# A nanobody against a PemK-like, MazF-like toxin

## The starting interface

The design is a nanobody (VHH) aimed at a PemK-like, MazF-like toxin of a type II toxin-antitoxin system from Haloferacales.

Target sequence, possibly a single domain: MLLEQGAIIWAVDPFKDNGEGRPWLVIGNSEAPFHGEQYICLALTSKTYHDEALPLREDDYDDAPLSMQSHIMPWSVATIERKDIERYVTAVGRHPLEKALERLGRYIDIDD

Starting nanobody: EVQLVESGGGLVQAGGSLRLSCVASGIILSLSANAWYRQPPGNERDWVATIGYKRIVYADSVKGRFTVSRDNAKNTLYLQMNSLEPEDTATYYCWDEKARIWGQGTLVTVSS

In silico complex, binder last:
């Protein structure tokens, strides 16, 4: 099944060489090339030392909330392949998704 | 004390059906996402399906054949397995996302 934009999945962290997984927020939409086989994602973290991380409150979830206090890292972008996805975990609503995309947009806007 | 107990496993012929149960104590299943996993002999544990508050998501290998449901009054998670194949042979485990615990598993053997 295709994962919807706003889904939170558990998948391999491509920046770690030990095969450990972490949660990822699907931000890619259905128009992206290879949609369904690859997903553009932002990493989530349970650590609180990142000032630019976006906290997820219970009402930000559009499904069962995560058990640990979690934050979206809007700078931590990766393309996650379907084969590296362990499971669907939950989903966020429109507002936290919009906030994450707005924050990412600030980091990747064109310099003058 | 938090505990998950799977049951309903057994020997079944290919093409057959089986219903697994997972009874929870010490937690309320409906206040969390719950999942089914399976571990084929000599292999790693594979995700089968997740049931949240609004969504049920299945692994591609079981979609259309397996159905997850939850009886909140009995605090029990179910896995209805239809059109069983020998490749479905595994020990089946339930998982609660909030408590982050596994049950002890129930063995399903599908004969050809």

Numbering runs sequentially along each chain, not by an antibody scheme. All structures are computed, and each change in binding reflects how a structure prediction model scores the variant's interface, not a measurement.

The nanobody's framework lies against the target strand running from Glu86 to Ala91. Binder Tyr37 hydrogen-bonds to target Glu86 and Arg87, while binder Trp47, Thr50 and Val57 gather around target Tyr88. Binder Asp60 forms a salt bridge with the target's helical Arg82.

In CDR2, Tyr53, Lys54 and Arg55 meet the target loop spanning Asp62 to Ser67. In CDR3, Glu97 pairs with target Arg87, and Lys98 rests against target Ser67. Each step applies substitutions to the template, the best design so far, and is compared with it.

## CDR1 and CDR2 between strand and loop

Step 1 introduces Ala33Lys in CDR1 and is predicted to bind far worse. The alanine only grazes target Ala64 and Val89, and with lysine the model cannot place the nanobody reliably. A long, charged side chain probably has no room here.

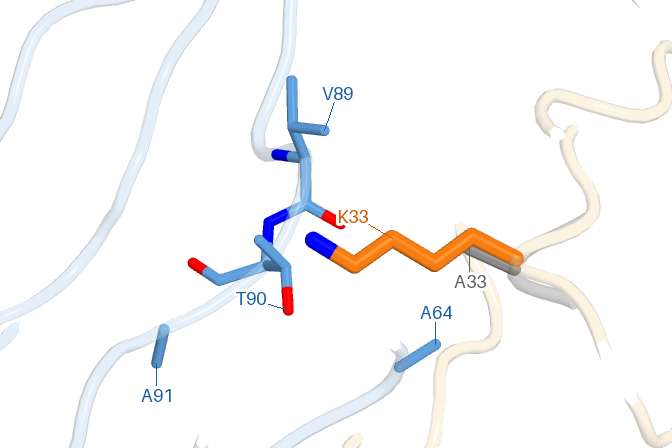
Ala33Lys laid onto the template's pose near target Ala64 and Val89, with the old side chain gray, the new one orange and target residues blue. Here and below, any dashes link polar atoms that lie close in one sampled model; the text follows the consensus of the predictions, so the two can differ.

Step 2, Arg55Met in CDR2, underperforms heavily in silico. Arginine forms salt bridges with target Glu4, Asp62 and Asp63, hydrogen-bonds to the Asp62 backbone and leans on Tyr88. Methionine lies against Asp63 and Tyr88 and bonds to Asp63 through its own backbone, but its side chain offers these acids no polar partner, the likely cost.

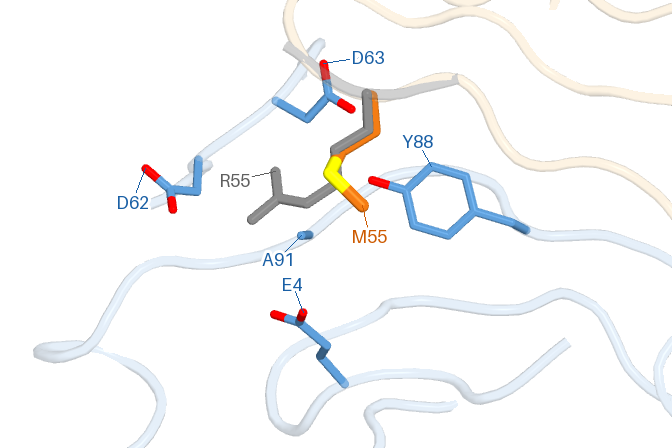
Arg55Met with target Glu4, Asp62, Asp63 and Tyr88.

In step 3, Ala33Val gives a much poorer predicted binder. Alanine's light contact with target Ala64 and Val89 gives way to an uncertain complex. Even a small branched side chain seems to crowd this spot.

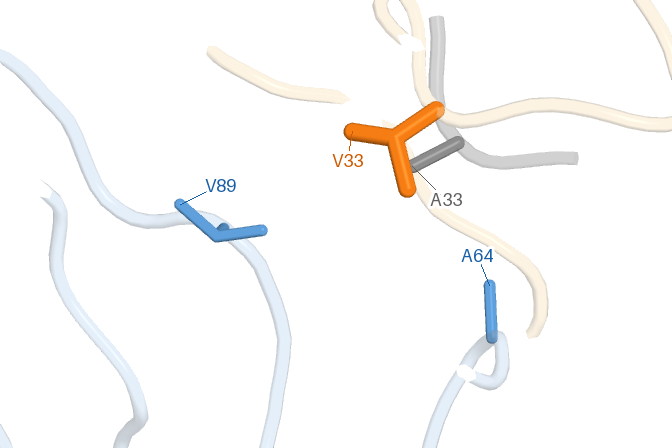
Ala33Val beside target Ala64 and Val89.

## The CDR3 edge and the tip of CDR2

Step 4 makes Arg100Lys in CDR3, and the score is essentially level. Arginine brushes target Ser67, whereas lysine hydrogen-bonds to it. A bond at the edge of the interface may be worth little because water competes for it. The template remains the starting design.

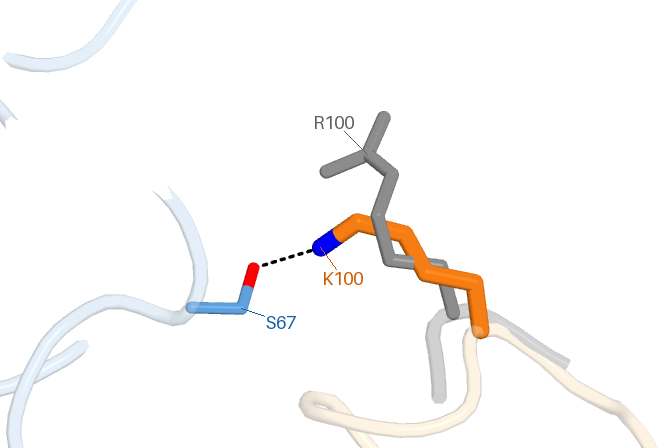
Arg100Lys next to target Ser67.

Tyr53Val, in step 5, is inferior by the score. Tyrosine lies along target Asp63, Ala64 and Pro65. Valine preserves the backbone hydrogen bond to Asp63 but rests only on Ala64, and may suit the loop less well than a flat ring.

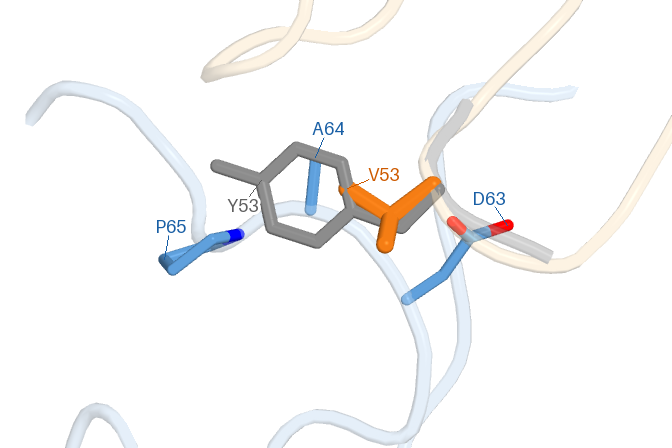
Tyr53Val along target Asp63, Ala64 and Pro65.

Step 6 brings Arg55Gln, which is expected to hurt greatly. Arginine's network with target Glu4, Asp62 and Asp63 is replaced by no dependable binding mode. Glutamine can donate hydrogen bonds, but it is neutral and perhaps too short to serve these acids.

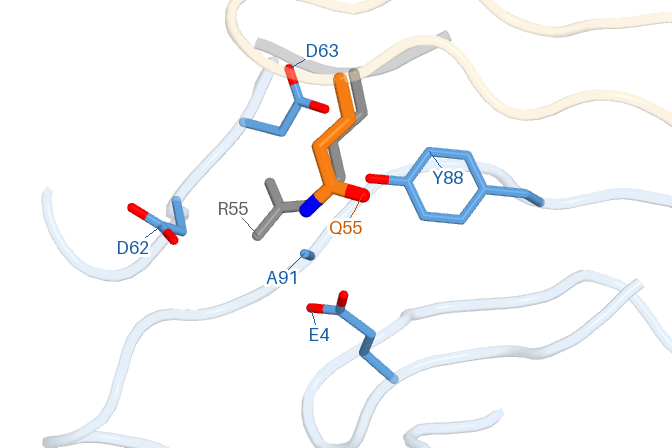
Arg55Gln near target Glu4, Asp62 and Asp63.

With Arg55Tyr in step 7, predicted binding is about unchanged. The salt bridges disappear, yet tyrosine hydrogen-bonds to target Asp62 and lies against Asp62 and Asp63. Positive charge is therefore dispensable in this setting, and long reach with a hydrogen-bond donor may be what counts. The template retains arginine.

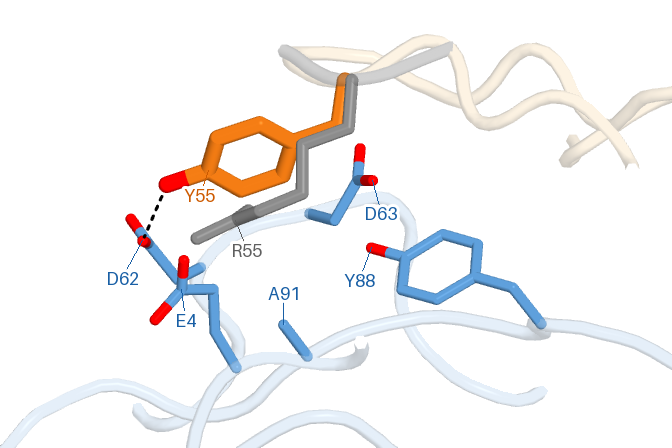
Arg55Tyr among target Glu4, Asp62, Asp63 and Tyr88.

Step 8 combines Tyr53Trp, Arg55Val and Glu97Gln, and the variant is far inferior by the score. The model finds no convincing complex. The substitutions enlarge the ring on the target loop and remove the charges that pair with the target's acids and its Arg87. Their separate effects are unknown, though valine at 55 lacks both reach and a donor.

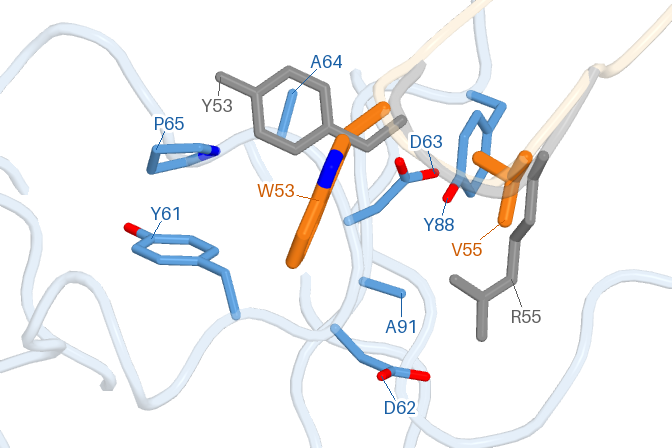
Tyr53Trp and Arg55Val laid onto the template's pose, with target Asp62, Asp63, Ala64 and Pro65.

Arg55Asn, Val57Phe and Arg100Gly together, in step 9, are predicted to bind much worse. The placement is again unreliable. Asparagine may fall short of the target's acids, and phenylalanine adds bulk where valine meets target Tyr88. Glycine removes only a slight contact with target Ser67, but no substitution can be blamed individually.

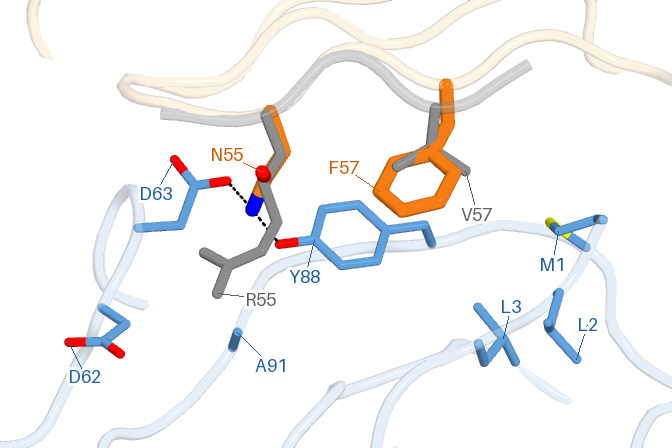
Arg55Asn and Val57Phe near target Met1, Asp62, Asp63 and Tyr88.

Step 10 joins Ser32Thr in CDR1 with Tyr53Val and Lys54Thr, and underperforms by a wide margin in silico. Position 32 still just grazes target Ala64, and valine again covers less of the loop. Threonine at 54 trades lysine's salt bridge with target Asp62 for a hydrogen bond to that residue's backbone. Binder Arg55 also loses its salt bridges to Glu4 and Asp63 and its bond to the Asp62 backbone. This weakened charge pairing may explain why the drop exceeds that of Tyr53Val alone.

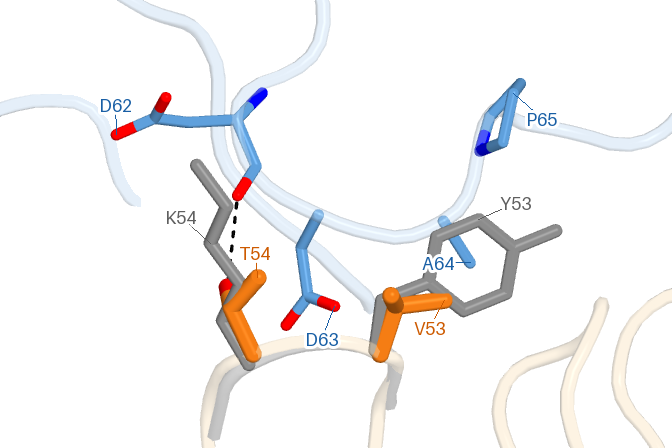
Tyr53Val and Lys54Thr along target Asp62, Asp63, Ala64 and Pro65.

Step 11, Tyr53His, yields a better predicted binder and becomes the template. Histidine keeps the backbone bond to target Asp63 and the contact with Ala64, but covers less of the loop than tyrosine. Elsewhere, binder Tyr37 settles against target Glu86 and binder Glu97 against target Arg87, while binder Arg55 loses its Asp63 salt bridge and its Tyr88 contact. Valine makes the same local contacts as histidine, so these do not explain the gain. A compact polar ring may let the nanobody sit more comfortably.

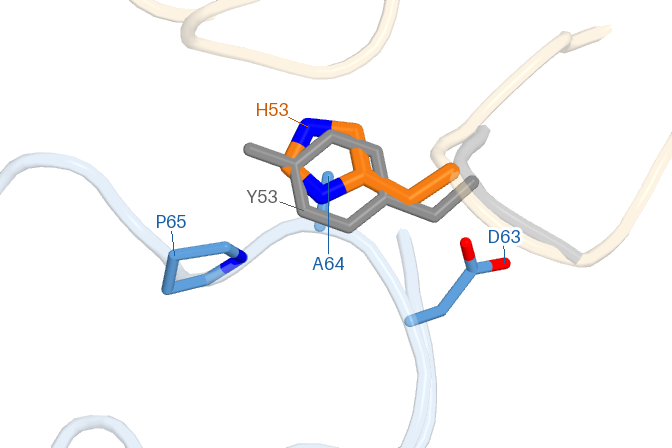
Tyr53His beside target Asp63, Ala64 and Pro65.

## The target strand around Tyr88 and Val89

In step 12, Thr50Tyr, Val57Arg and Arg100Ile are jointly expected to hurt a great deal. Tyrosine shifts threonine's hydrogen bond from the target's Tyr88 backbone to that of Val89. Arginine at 57 stays against Tyr88 and reaches target Glu4 and the Leu2 backbone. Position 100, which skims target Trp10 in the template, now skims Arg87.

Despite some new contacts, binder Tyr37 loses its hydrogen bonds to target Glu86 and Arg87. The larger side chains may be pushing the framework off the strand.

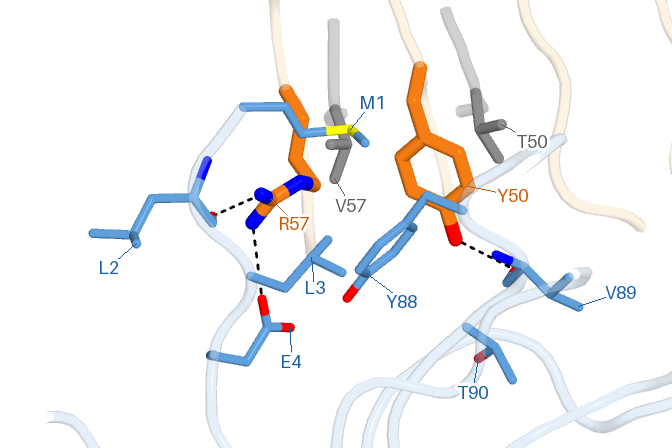
Thr50Tyr and Val57Arg with target Leu2, Glu4, Tyr88 and Val89.

Step 13 pairs Ala33Ser with Arg100Gly and outperforms the template in silico, so both carry forward. Serine adds a hydrogen bond to the backbone of target Val89, which alanine merely brushes. Glycine gives up arginine's faint contact with target Trp10. Binder Trp95 now rests against target Arg87, and binder Glu97 no longer does. A small hydroxyl plausibly suits the tight space at 33, although the substitutions cannot be credited separately.

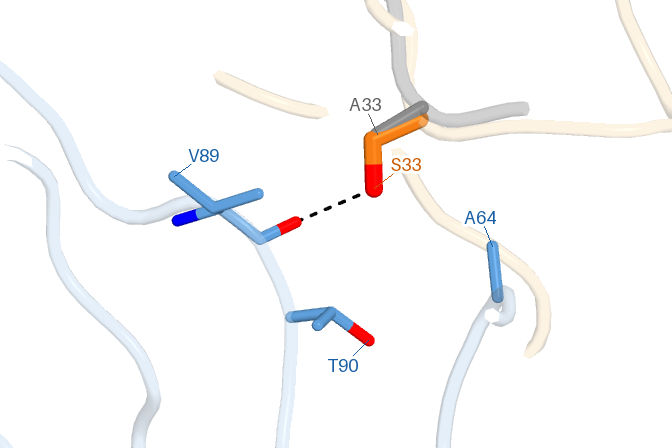
Ala33Ser near target Ala64, Val89 and Thr90.

Leu31Asp with Ser33Thr, in step 14, makes a far poorer predicted binder. Aspartate loses leucine's marginal contact with target Pro65, while threonine retains the bond to the Val89 backbone. Binder Tyr37, Trp47 and His53 lose close contact with target Glu86, Tyr88 and Asp63, respectively. Threonine's extra methyl may wedge the surfaces apart, consistent with the valine result, but the new negative charge could also contribute.

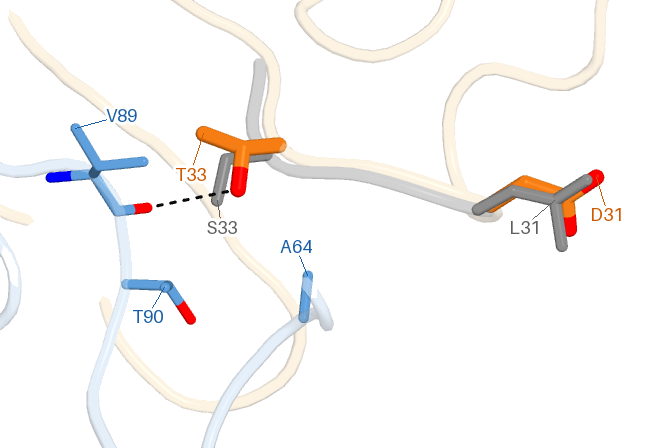
Ser33Thr and Leu31Asp, with target Ala64, Val89 and Thr90.

Step 15 applies Ser33Leu and Val57Thr, and predicted binding falls sharply. No trustworthy complex emerges. Leucine cannot make serine's side-chain bond to target Val89 and probably overfills the site. Threonine adds polarity against target Tyr88, with an effect that cannot be separated out.

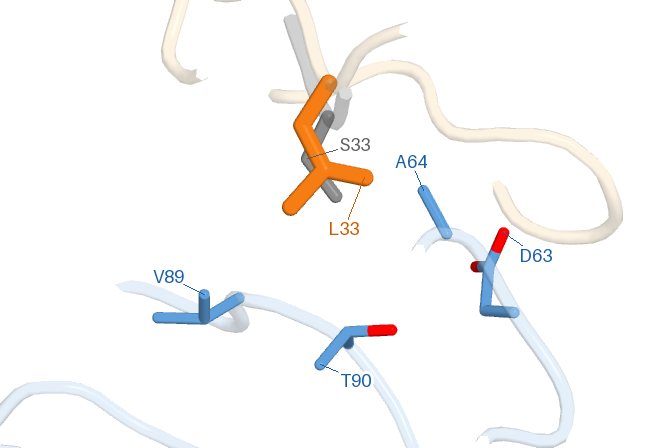
Ser33Leu near target Asp63, Ala64, Val89 and Thr90.

## The CDRs facing the target loop

Step 16, Ser33Ile with Gly52Ser, is greatly inferior by the score. The model is unsure where the nanobody sits. Isoleucine replaces the hydroxyl bonded to target Val89 with branched bulk, and serine adds a side chain where glycine skirts target Asp63 and Ala64. Either could cause crowding.

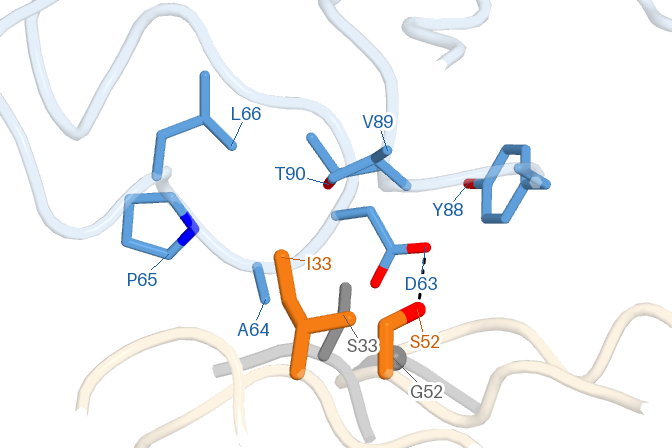
Ser33Ile and Gly52Ser with target Asp63, Ala64, Tyr88 and Val89.

Gly52Asn and Arg55Tyr, in step 17, underperform severely in silico. Arginine's salt bridges to target Glu4 and Asp62 are removed, and no reliable arrangement appears. Because tyrosine alone is tolerated in step 7, suspicion falls on asparagine, which may obstruct the close approach to target Asp63 and Ala64. The template has changed since then, so this remains an inference.

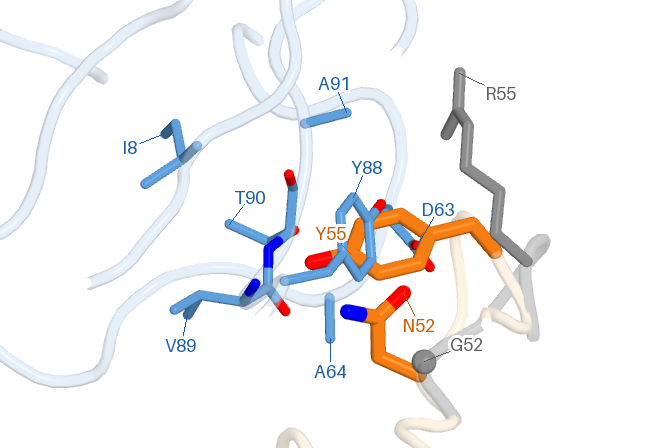
Arg55Tyr and Gly52Asn laid onto the template's pose, with target Asp63, Ala64 and Tyr88.

Step 18 combines Ile28Asp, Ser32Asn and Val57Ile, is predicted to bind better, and becomes the template. Position 28 has no consistent target contact before or after. Where serine only grazes target Ala64, asparagine hydrogen-bonds to the Pro65 backbone and rests against Ser67. Isoleucine keeps valine's contact with target Tyr88 and extends to Met1. The added polar reach and hydrophobic coverage are both plausible contributors, though neither is tested alone.

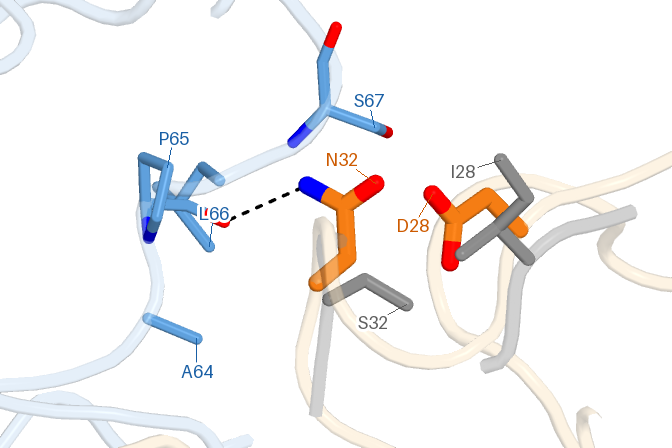
Ser32Asn and Ile28Asp, with target Ala64, Pro65, Leu66 and Ser67.

## The whole interface

The design from step 18 is the best overall, with a confidently modelled interface and far better predicted binding than the start. It carries Ile28Asp, Ser32Asn, Ala33Ser, Tyr53His, Val57Ile and Arg100Gly.

Final nanobody: EVQLVESGGGLVQAGGSLRLSCVASGIDLSLNSNAWYRQPPGNERDWVATIGHKRIIYADSVKGRFTVSRDNAKNTLYLQMNSLEPEDTATYYCWDEKAGIWGQGTLVTVSS

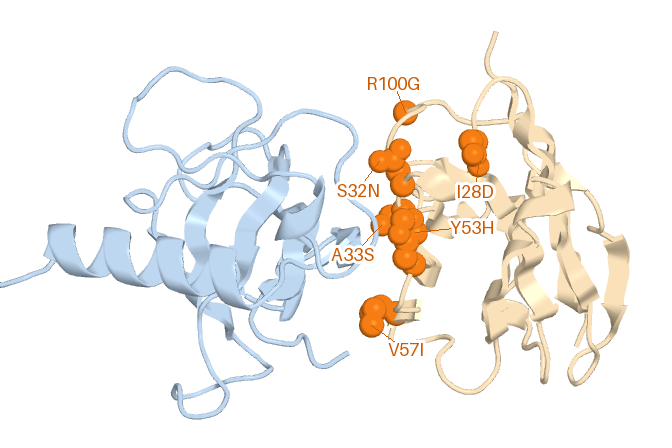
The final complex, with the target pale blue, the binder pale orange and the side chains that differ from the start as orange spheres.

## What this target wants

The predictions favor a binder that holds the target's strand and acidic loop together. On the strand, the best design uses Tyr37 to hydrogen-bond with target Glu86 and Arg87, and Glu97 to pair with Arg87. Binder Trp47, Thr50 and a mid-sized aliphatic residue at 57 surround target Tyr88, while binder Asp60 pairs with target Arg82. Several of these positions are never varied, so their support is structural only.

For target Glu4, Asp62 and Asp63, the predictions favor long donors such as binder Lys54 and Arg55. Tyrosine can stand in at 55 in the starting design, but methionine and glutamine cannot. Histidine is the preferred residue tried at 53. The best design also offers Ser33 and Asn32 to the target backbone at Val89 and Pro65, while position 100 appears to need no side chain.

The modelled results argue against anything larger than serine at 33, and against changes that pull binder Tyr37 off the strand. More tentatively, they favor keeping glycine at 52 and avoiding bulk at 50 and 57.